Designing a nanobody against an Arthrobacter universal stress protein

The nanobody covers a patch of the universal stress protein where a helix runs beside a strand, with loops and a further strand at the margins. The surface mixes charged side chains with nonpolar spots and exposed backbone.

Target: MNNDDGARRPLVLVGVDGSPHAHHALREARRFAGLLGCDIEVLTAWQYPLMVEPTAAYQWNPADDARELLQASVRDVFGSEEPTGVARTIQQGQAAHLLIEASRHAELLVVGCRGHGGFAGLLLGSVSSAVAAHAHCSVLITHIEHVS

Starting nanobody: QVQLQESGGGLVQAGGSLRLSCAASGRTSSILAMGWFRQAPGKEREFVAAITLYGGSTKYVDSVKGRFTISRDNSKNTVYLEMNSLKPEDTAVYYCGASNTDSWFALPRGRINYWGQGTQVTVSS

Computed backbone of the complex, before any changes:
Amino acid sequence: MNNDDGARRPLVLVGVDGSPHAHHALREARRFAGLLGCDIEVLTAWQYPLMVEPTAAYQWNPADDARELLQASVRDVFGSEEPTGVARTIQQGQAAHLLIEASRHAELLVVGCRGHGGFAGLLLGSVSSAVAAHAHCSVLITHIEHVS
Amino acid sequence: QVQLQESGGGLVQAGGSLRLSCAASGRTSSILAMGWFRQAPGKEREFVAAITLYGGSTKYVDSVKGRFTISRDNSKNTVYLEMNSLKPEDTAVYYCGASNTDSWFALPRGRINYWGQGTQVTVSS
């Protein structure tokens, strides 16, 4: 309670899953946070989406994969492992649910229009659709320029 | 679940040294930062020092800078607090905390997901 008193600092929240759409969203979050004088929280969700690996000897843990993905994304966009004003969070759970709950403490939630698993005929992926409908703050849905 | 076990507390004379350890067990892969907090009788728990587990960045409260050093051994999921030049005002129960976010380094706010049971440090004059 007394250790978590940053409720009034402006925060841009961004979800990343390692896709090009998520990396673009992270770059846009950096730009808007700079313009708005906000800090950034970068969140990566993880789950056990498939059956457990056949052997426990690998000790596979999707949290390790999520951590590496988050660190790589932050390094790629910000140029350092631990940039000033950028917090990193990994959390087990469904991405849309986690982002919607975290939006209660954000000024702006930034997501890409799709993630890794976009069906080609859909305008928005399942995460962006859900946060657009249910987030507790303004949502920016970003699009990749098709020209390149 | 993550379990945190502190050790290394005790009674020491002013000017002396102690080394605290905090070993994490369980589902530790999601822990991004660990730190030390302390609580003297009748006082609120206060931040002492913290370290990011995968970048190695550290943060200290001003009153311990130059005297305390936090370090990590990721192969044992353990963080240490080396406390030197101890003063009577350092007397407190020291708690280990662990978090799935490093927001308390990068932002003026933080969340602690797991706490240890605490270890007593007593510095006599």

All structures and outcomes here come from computation, not from experiment. Residues are numbered sequentially along each chain, without an antibody scheme. Each step mutates the current lead, initially the starting nanobody, and is compared with it.

Q: Binder Leu53 in CDR2 and Phe105 and Ile112 in CDR3 have no lasting contacts, while Pro108 grazes target Asp39. What does Leu53Trp + Phe105Tyr + Pro108Ala + Ile112Ala do?

A: Predicted binding is much weaker, and no reliable pose emerges. The sparse original contacts do not explain this, and no single mutation can be blamed.

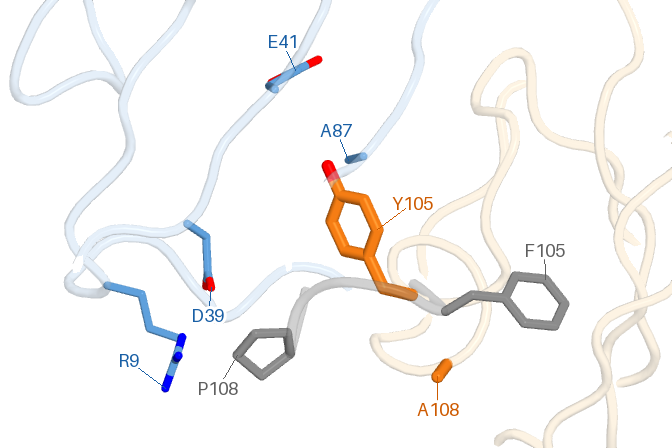
Phe105Tyr and Pro108Ala overlaid on the earlier pose near target Asp39 and Glu41, with old side chains gray, new ones orange and target residues blue. These views use one predicted model apiece and draw its polar contacts as dashes; only those that persist from model to model count as bonds in the text.

Q: Arg109 in CDR3 rests against target Leu11. How does Arg109Val fare?

A: Computed binding drops sharply, leaving the binder's placement uncertain. Valine may lack the reach and charge that suit this acidic margin.

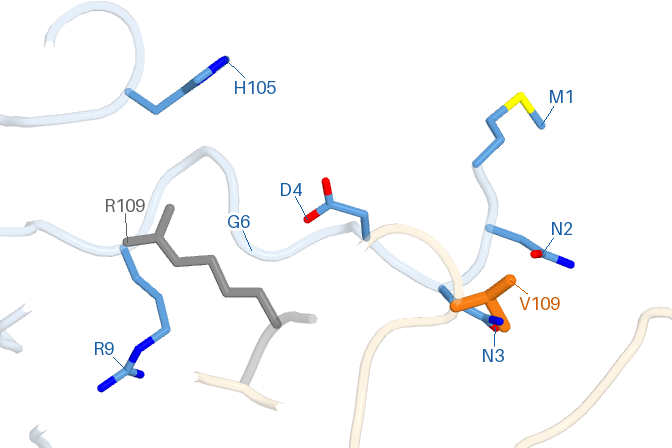
Arg109Val overlaid on the earlier pose near target Asp4 and Arg9.

Q: Asp102 in CDR3 packs, hydrogen-bonds and forms a salt bridge with Arg88 on the target strand, but lies near the like-charged target Glu82. What follows from Asp102Leu?

A: It is predicted to destabilize the complex greatly, and no dependable pose is found. The salt bridge probably outweighs the nearby repulsion.

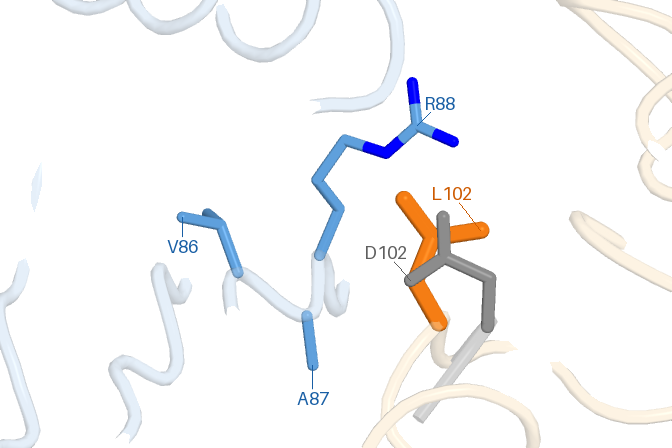
Asp102Leu overlaid on the earlier pose beside target Arg88.

Q: Gly110 in CDR3 just brushes target Asp4. What about Gly110Gln?

A: The variant is far inferior by the score, with no settled pose. The loop may need glycine's small size or backbone freedom.

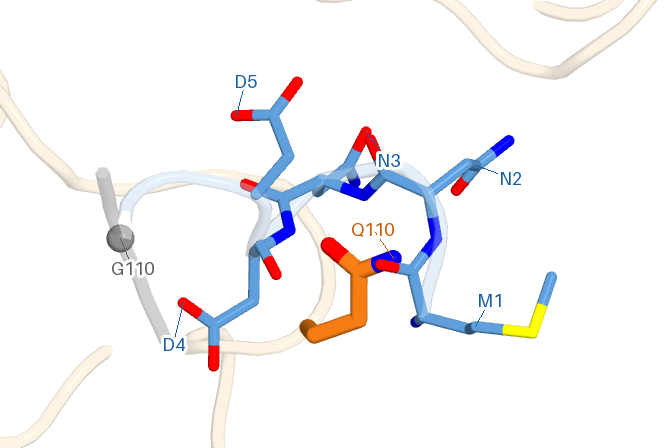
Gly110Gln overlaid on the earlier pose near target Met1 to Asp5.

Q: In CDR1, Ser29 hydrogen-bonds to target Asn61, Asp64 and Arg67 and touches Ala63, while Ser30 meets target Ile90. Binder Leu53 has no regular partner, and Ala106 lies against target Val86 and Ala87. What does Ser29Gly + Ser30Phe + Leu53Trp + Ala106Arg do?

A: Computed binding goes up, and this becomes the current lead. In a shifted pose, Trp53 packs against target Arg67, Gly29 keeps the backbone bond to it, and binder Ile31 adds another. Phe30 skims target Ala63, and Arg106 has no consistent partner. Fuller enclosure of Arg67 may help, but the four mutations share the credit.

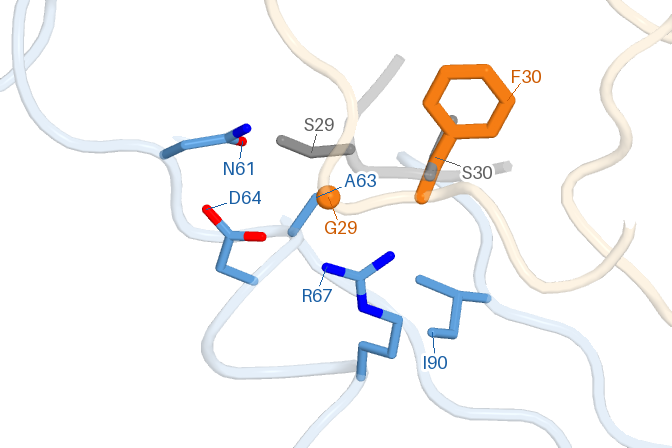
Ser29Gly and Ser30Phe near target Asn61, Ala63, Asp64 and Arg67.

Q: Tyr54 in CDR2 lies against Arg67 and Gln71 on the target helix and hydrogen-bonds to the Arg67 backbone. What happens with Tyr54Phe?

A: Predicted binding is stronger, and the mutation joins the current lead. Phe54 keeps both packing contacts and adds target Arg88, although binder Ser57 loses a hydrogen bond to target Glu82. Without its hydroxyl, the ring may settle better among these long side chains.

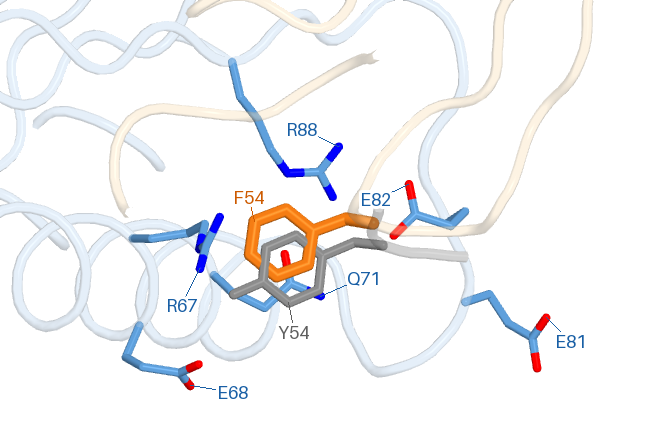
Tyr54Phe among target Arg67, Gln71 and Arg88.

Q: Binder Asp102 still holds target Arg88 through packing, hydrogen bonds and a salt bridge. How does the small side chain of Asp102Ala fare?

A: It is predicted to weaken binding greatly. Backbone bonding survives, but the salt bridge goes, the pose moves, and binder Thr101 loses contacts with the target strand. Since leucine also fares badly, the charge probably matters more than size.

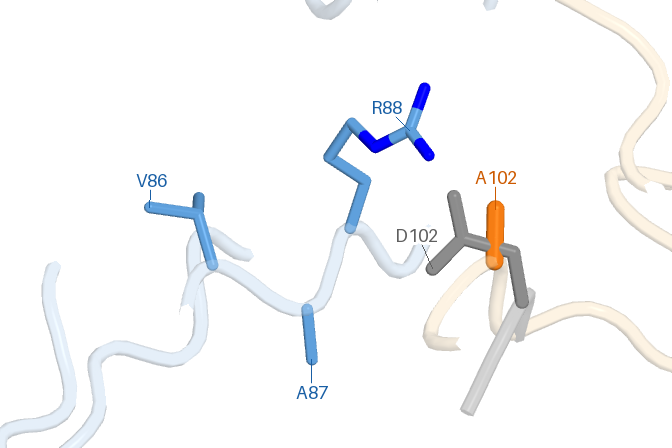
Asp102Ala beside target Ala87 and Arg88.

Q: Pro108 in CDR3 now leans on target His105. What does Pro108Asn do?

A: Computed binding is about the same, so the current lead stays. The pose shifts and Asn108 finds no lasting partner, suggesting that the proline's contact contributes little.

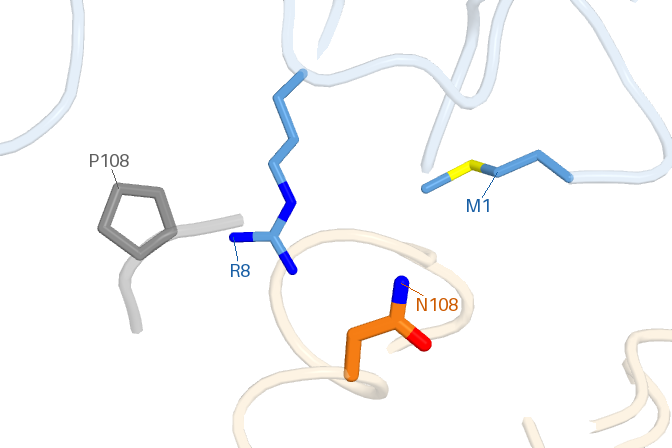
Pro108Asn near target Met1 and Arg8, with the old binder overlaid on the new pose.

Q: Leu32 in CDR1 bridges helix and strand, touching target Arg67, Arg88, Thr89 and Ile90. What comes of Leu32Phe?

A: Predicted binding is far weaker. Phe32 reaches target Leu70 but gives up Thr89 and Ile90, and binder Phe54 leaves target Arg88. The ring seems too bulky for this space.

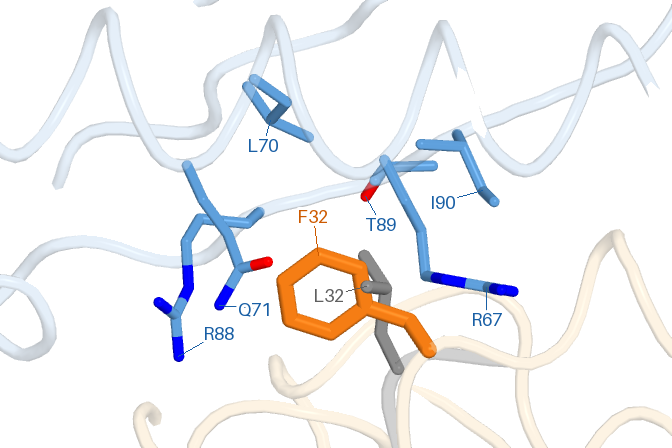
Leu32Phe among target Arg67, Leu70, Arg88 and Ile90.

Q: The backbones of binder Thr28 and Ile31 hydrogen-bond to target Arg67, and Asn100 bonds to the target Ile90 backbone. Binder Arg109 now pairs with target Glu41 and touches target Ala102. What about Thr28Val + Ile31Leu + Asn100Ala + Arg109Lys?

A: Computed binding goes down. The binder's backbone bonds persist in a shifted pose, but Ala100 lacks the side-chain hydrogen bond and Lys109 keeps no regular contact. Either loss could contribute.

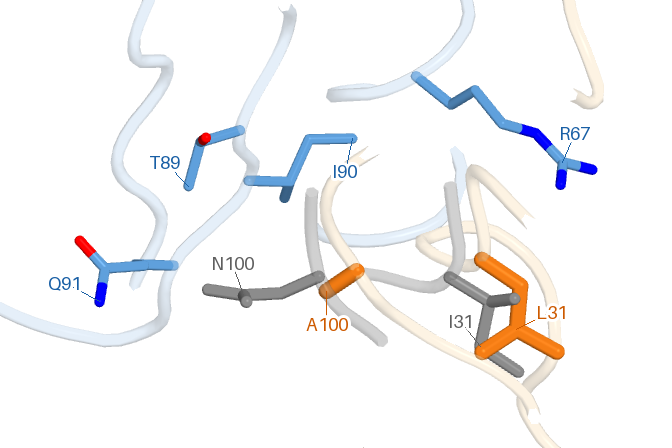
Asn100Ala and Ile31Leu near target Arg67 and Ile90.

Q: Phe30 in CDR1 lightly touches target Trp46, Ala63 and Ile90. How does Phe30Leu compare?

A: It is inferior by the score. Leu30 packs against target Trp46 as the pose shifts. The broader ring may cover this nonpolar patch better, though its light contacts offer little evidence.

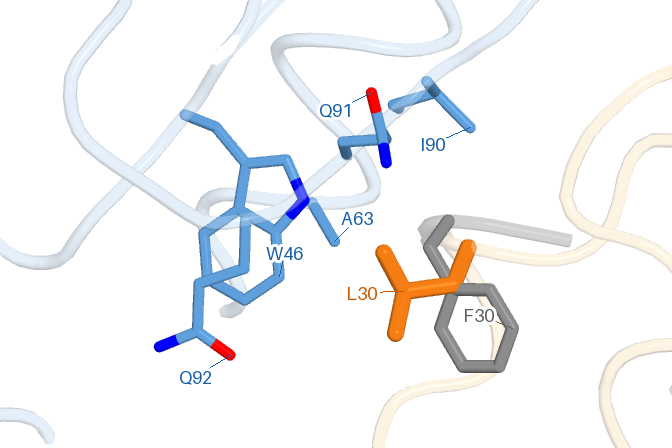
Phe30Leu near target Trp46, Ala63 and Ile90.

Q: Ile112 in CDR3 makes no sustained contact with the target. What does Ile112Tyr do?

A: It is predicted to stabilize the complex and enters the current lead. Tyr112 has no lasting target contact either, but the pose adjusts: binder Thr52 hydrogen-bonds to target Glu82, and binder Phe105 packs against target Arg8. The effect is presumably indirect, perhaps through the shape of CDR3.

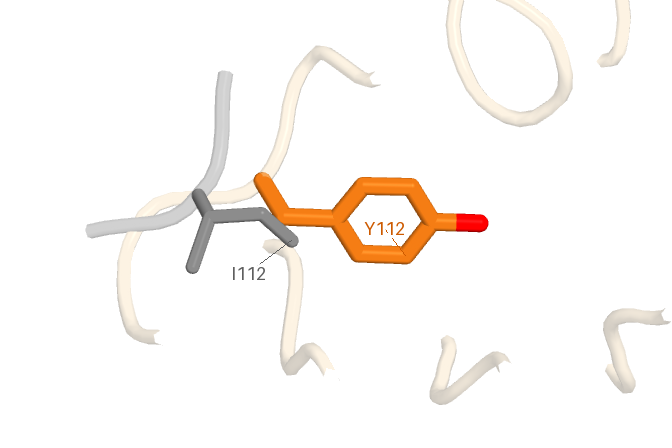
Ile112Tyr, with no target residue close enough to be drawn.

Q: Ile31 in CDR1 hydrogen-bonds to target Arg67 through its backbone. What follows from Ile31Arg?

A: Computed binding falls steeply. Arg31 only grazes Arg67, and in the altered pose binder Arg106 loses a salt bridge with target Glu41. A positive charge so near Arg67 may unsettle the loop.

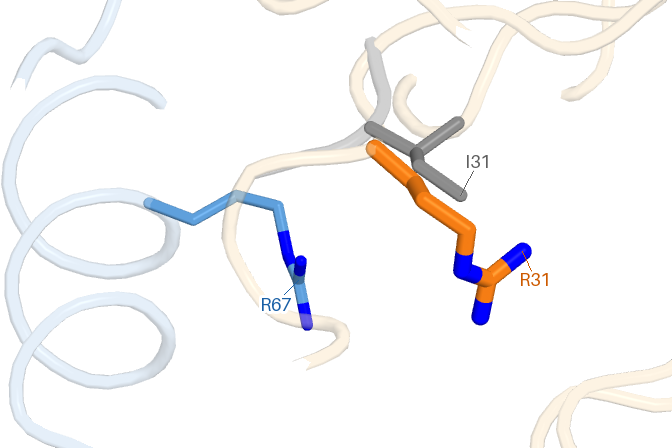
Ile31Arg beside target Arg67.

Q: Binder Leu32 still sits against target Arg67, Arg88, Thr89 and Ile90. What happens with Leu32Tyr, a ring bearing a hydroxyl?

A: The variant is far inferior by the score. Tyr32 hydrogen-bonds to target Gln71 and the Arg67 backbone but loses Thr89, while binder Thr28, Phe54 and Phe105 each lose a contact. As with phenylalanine, bulk probably displaces the binder.

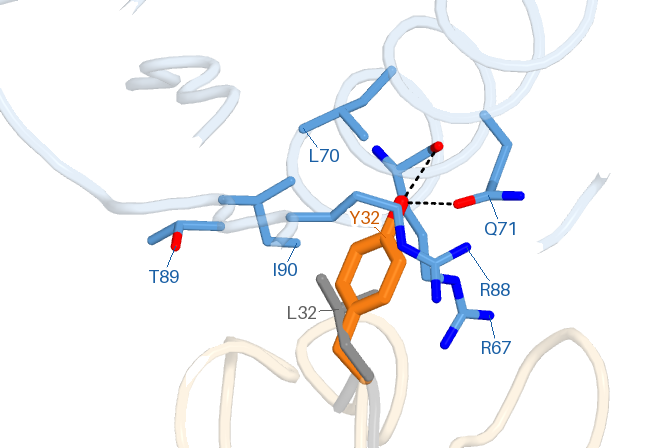
Leu32Tyr among target Arg67, Gln71, Arg88 and Ile90.

Q: Phe54 in CDR2 nestles against target Arg67, Gln71 and Arg88. How does Phe54Asp fare beside those two arginines?

A: Predicted binding is much weaker, and no trustworthy pose results. Aspartate probably cannot replace the ring's packing, and target Glu81 and Glu82 may repel it.

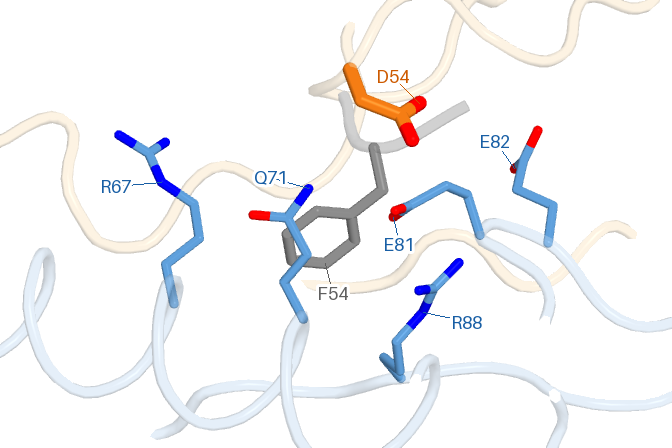
Phe54Asp overlaid on the earlier pose near target Arg67, Glu82 and Arg88.

Q: Binder Gly29 and Phe30 skim the region around target Ala63 and Ile90, and Ile31 bonds to target Arg67. Binder Thr101 hydrogen-bonds to target Thr89 and the Arg88 backbone. What does Gly29Ser + Phe30Leu + Ile31Phe + Thr101Ala do?

A: It is predicted to weaken binding greatly. Ser29 bonds to target Asn61, Leu30 meets target Trp46 and Phe31 keeps the backbone bond, but Ala101 loses both hydrogen bonds. That loss may add to the cost already seen for Phe30Leu alone.

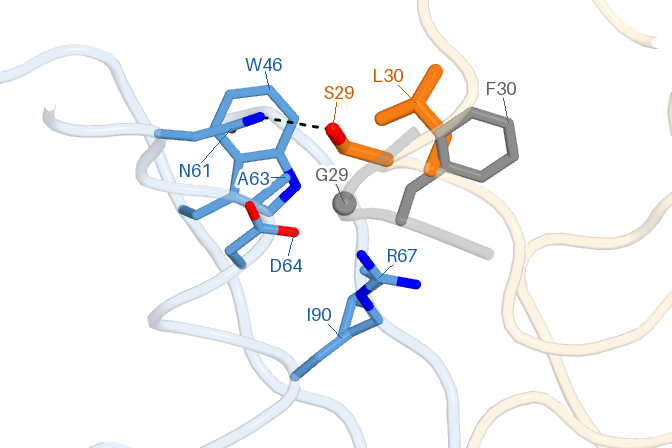
Gly29Ser and Phe30Leu near target Trp46, Asn61 and Ala63.

The best design carries Ser29Gly + Ser30Phe + Leu53Trp + Tyr54Phe + Ala106Arg + Ile112Tyr. Its predicted binding is far stronger than the starting nanobody's, and its interface is modelled with confidence.

Final nanobody: QVQLQESGGGLVQAGGSLRLSCAASGRTGFILAMGWFRQAPGKEREFVAAITWFGGSTKYVDSVKGRFTISRDNSKNTVYLEMNSLKPEDTAVYYCGASNTDSWFRLPRGRYNYWGQGTQVTVSS

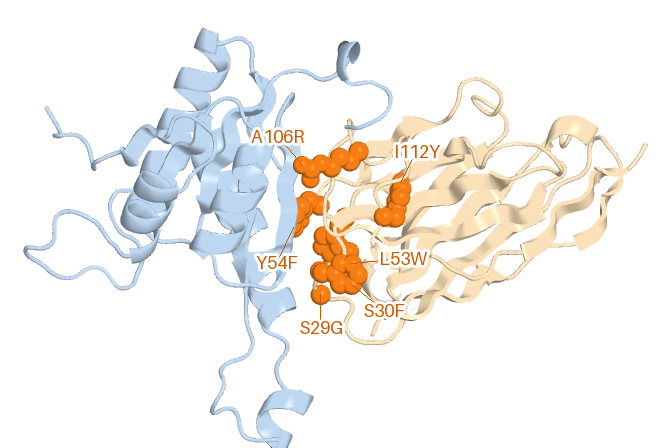
The whole final complex, with the target pale blue, the binder pale orange and side chains that differ from the start as orange spheres.

The predictions favor a binder that grips both the helix at target Arg67 and the strand from Arg88 to Ile90. Binder Leu32 bridges them, Trp53 and Phe54 pack against Arg67, and the CDR1 backbone hydrogen-bonds to it. Along the strand, binder Asp102 supplies a negative charge for target Arg88, while the small polar side chains of Asn100 and Thr101 add hydrogen bonds, though neither is tested alone.

At the margins, the modelled complex pairs binder Arg106 and Arg109 with target Glu41 and Asp4. The predictions also prefer phenylalanine at binder position 30, glycine at 110 and tyrosine at 112, while 108 tolerates asparagine. They disfavor aromatic rings at 32, arginine at 31, aspartate at 54, valine at 109 and nonpolar replacements at 102.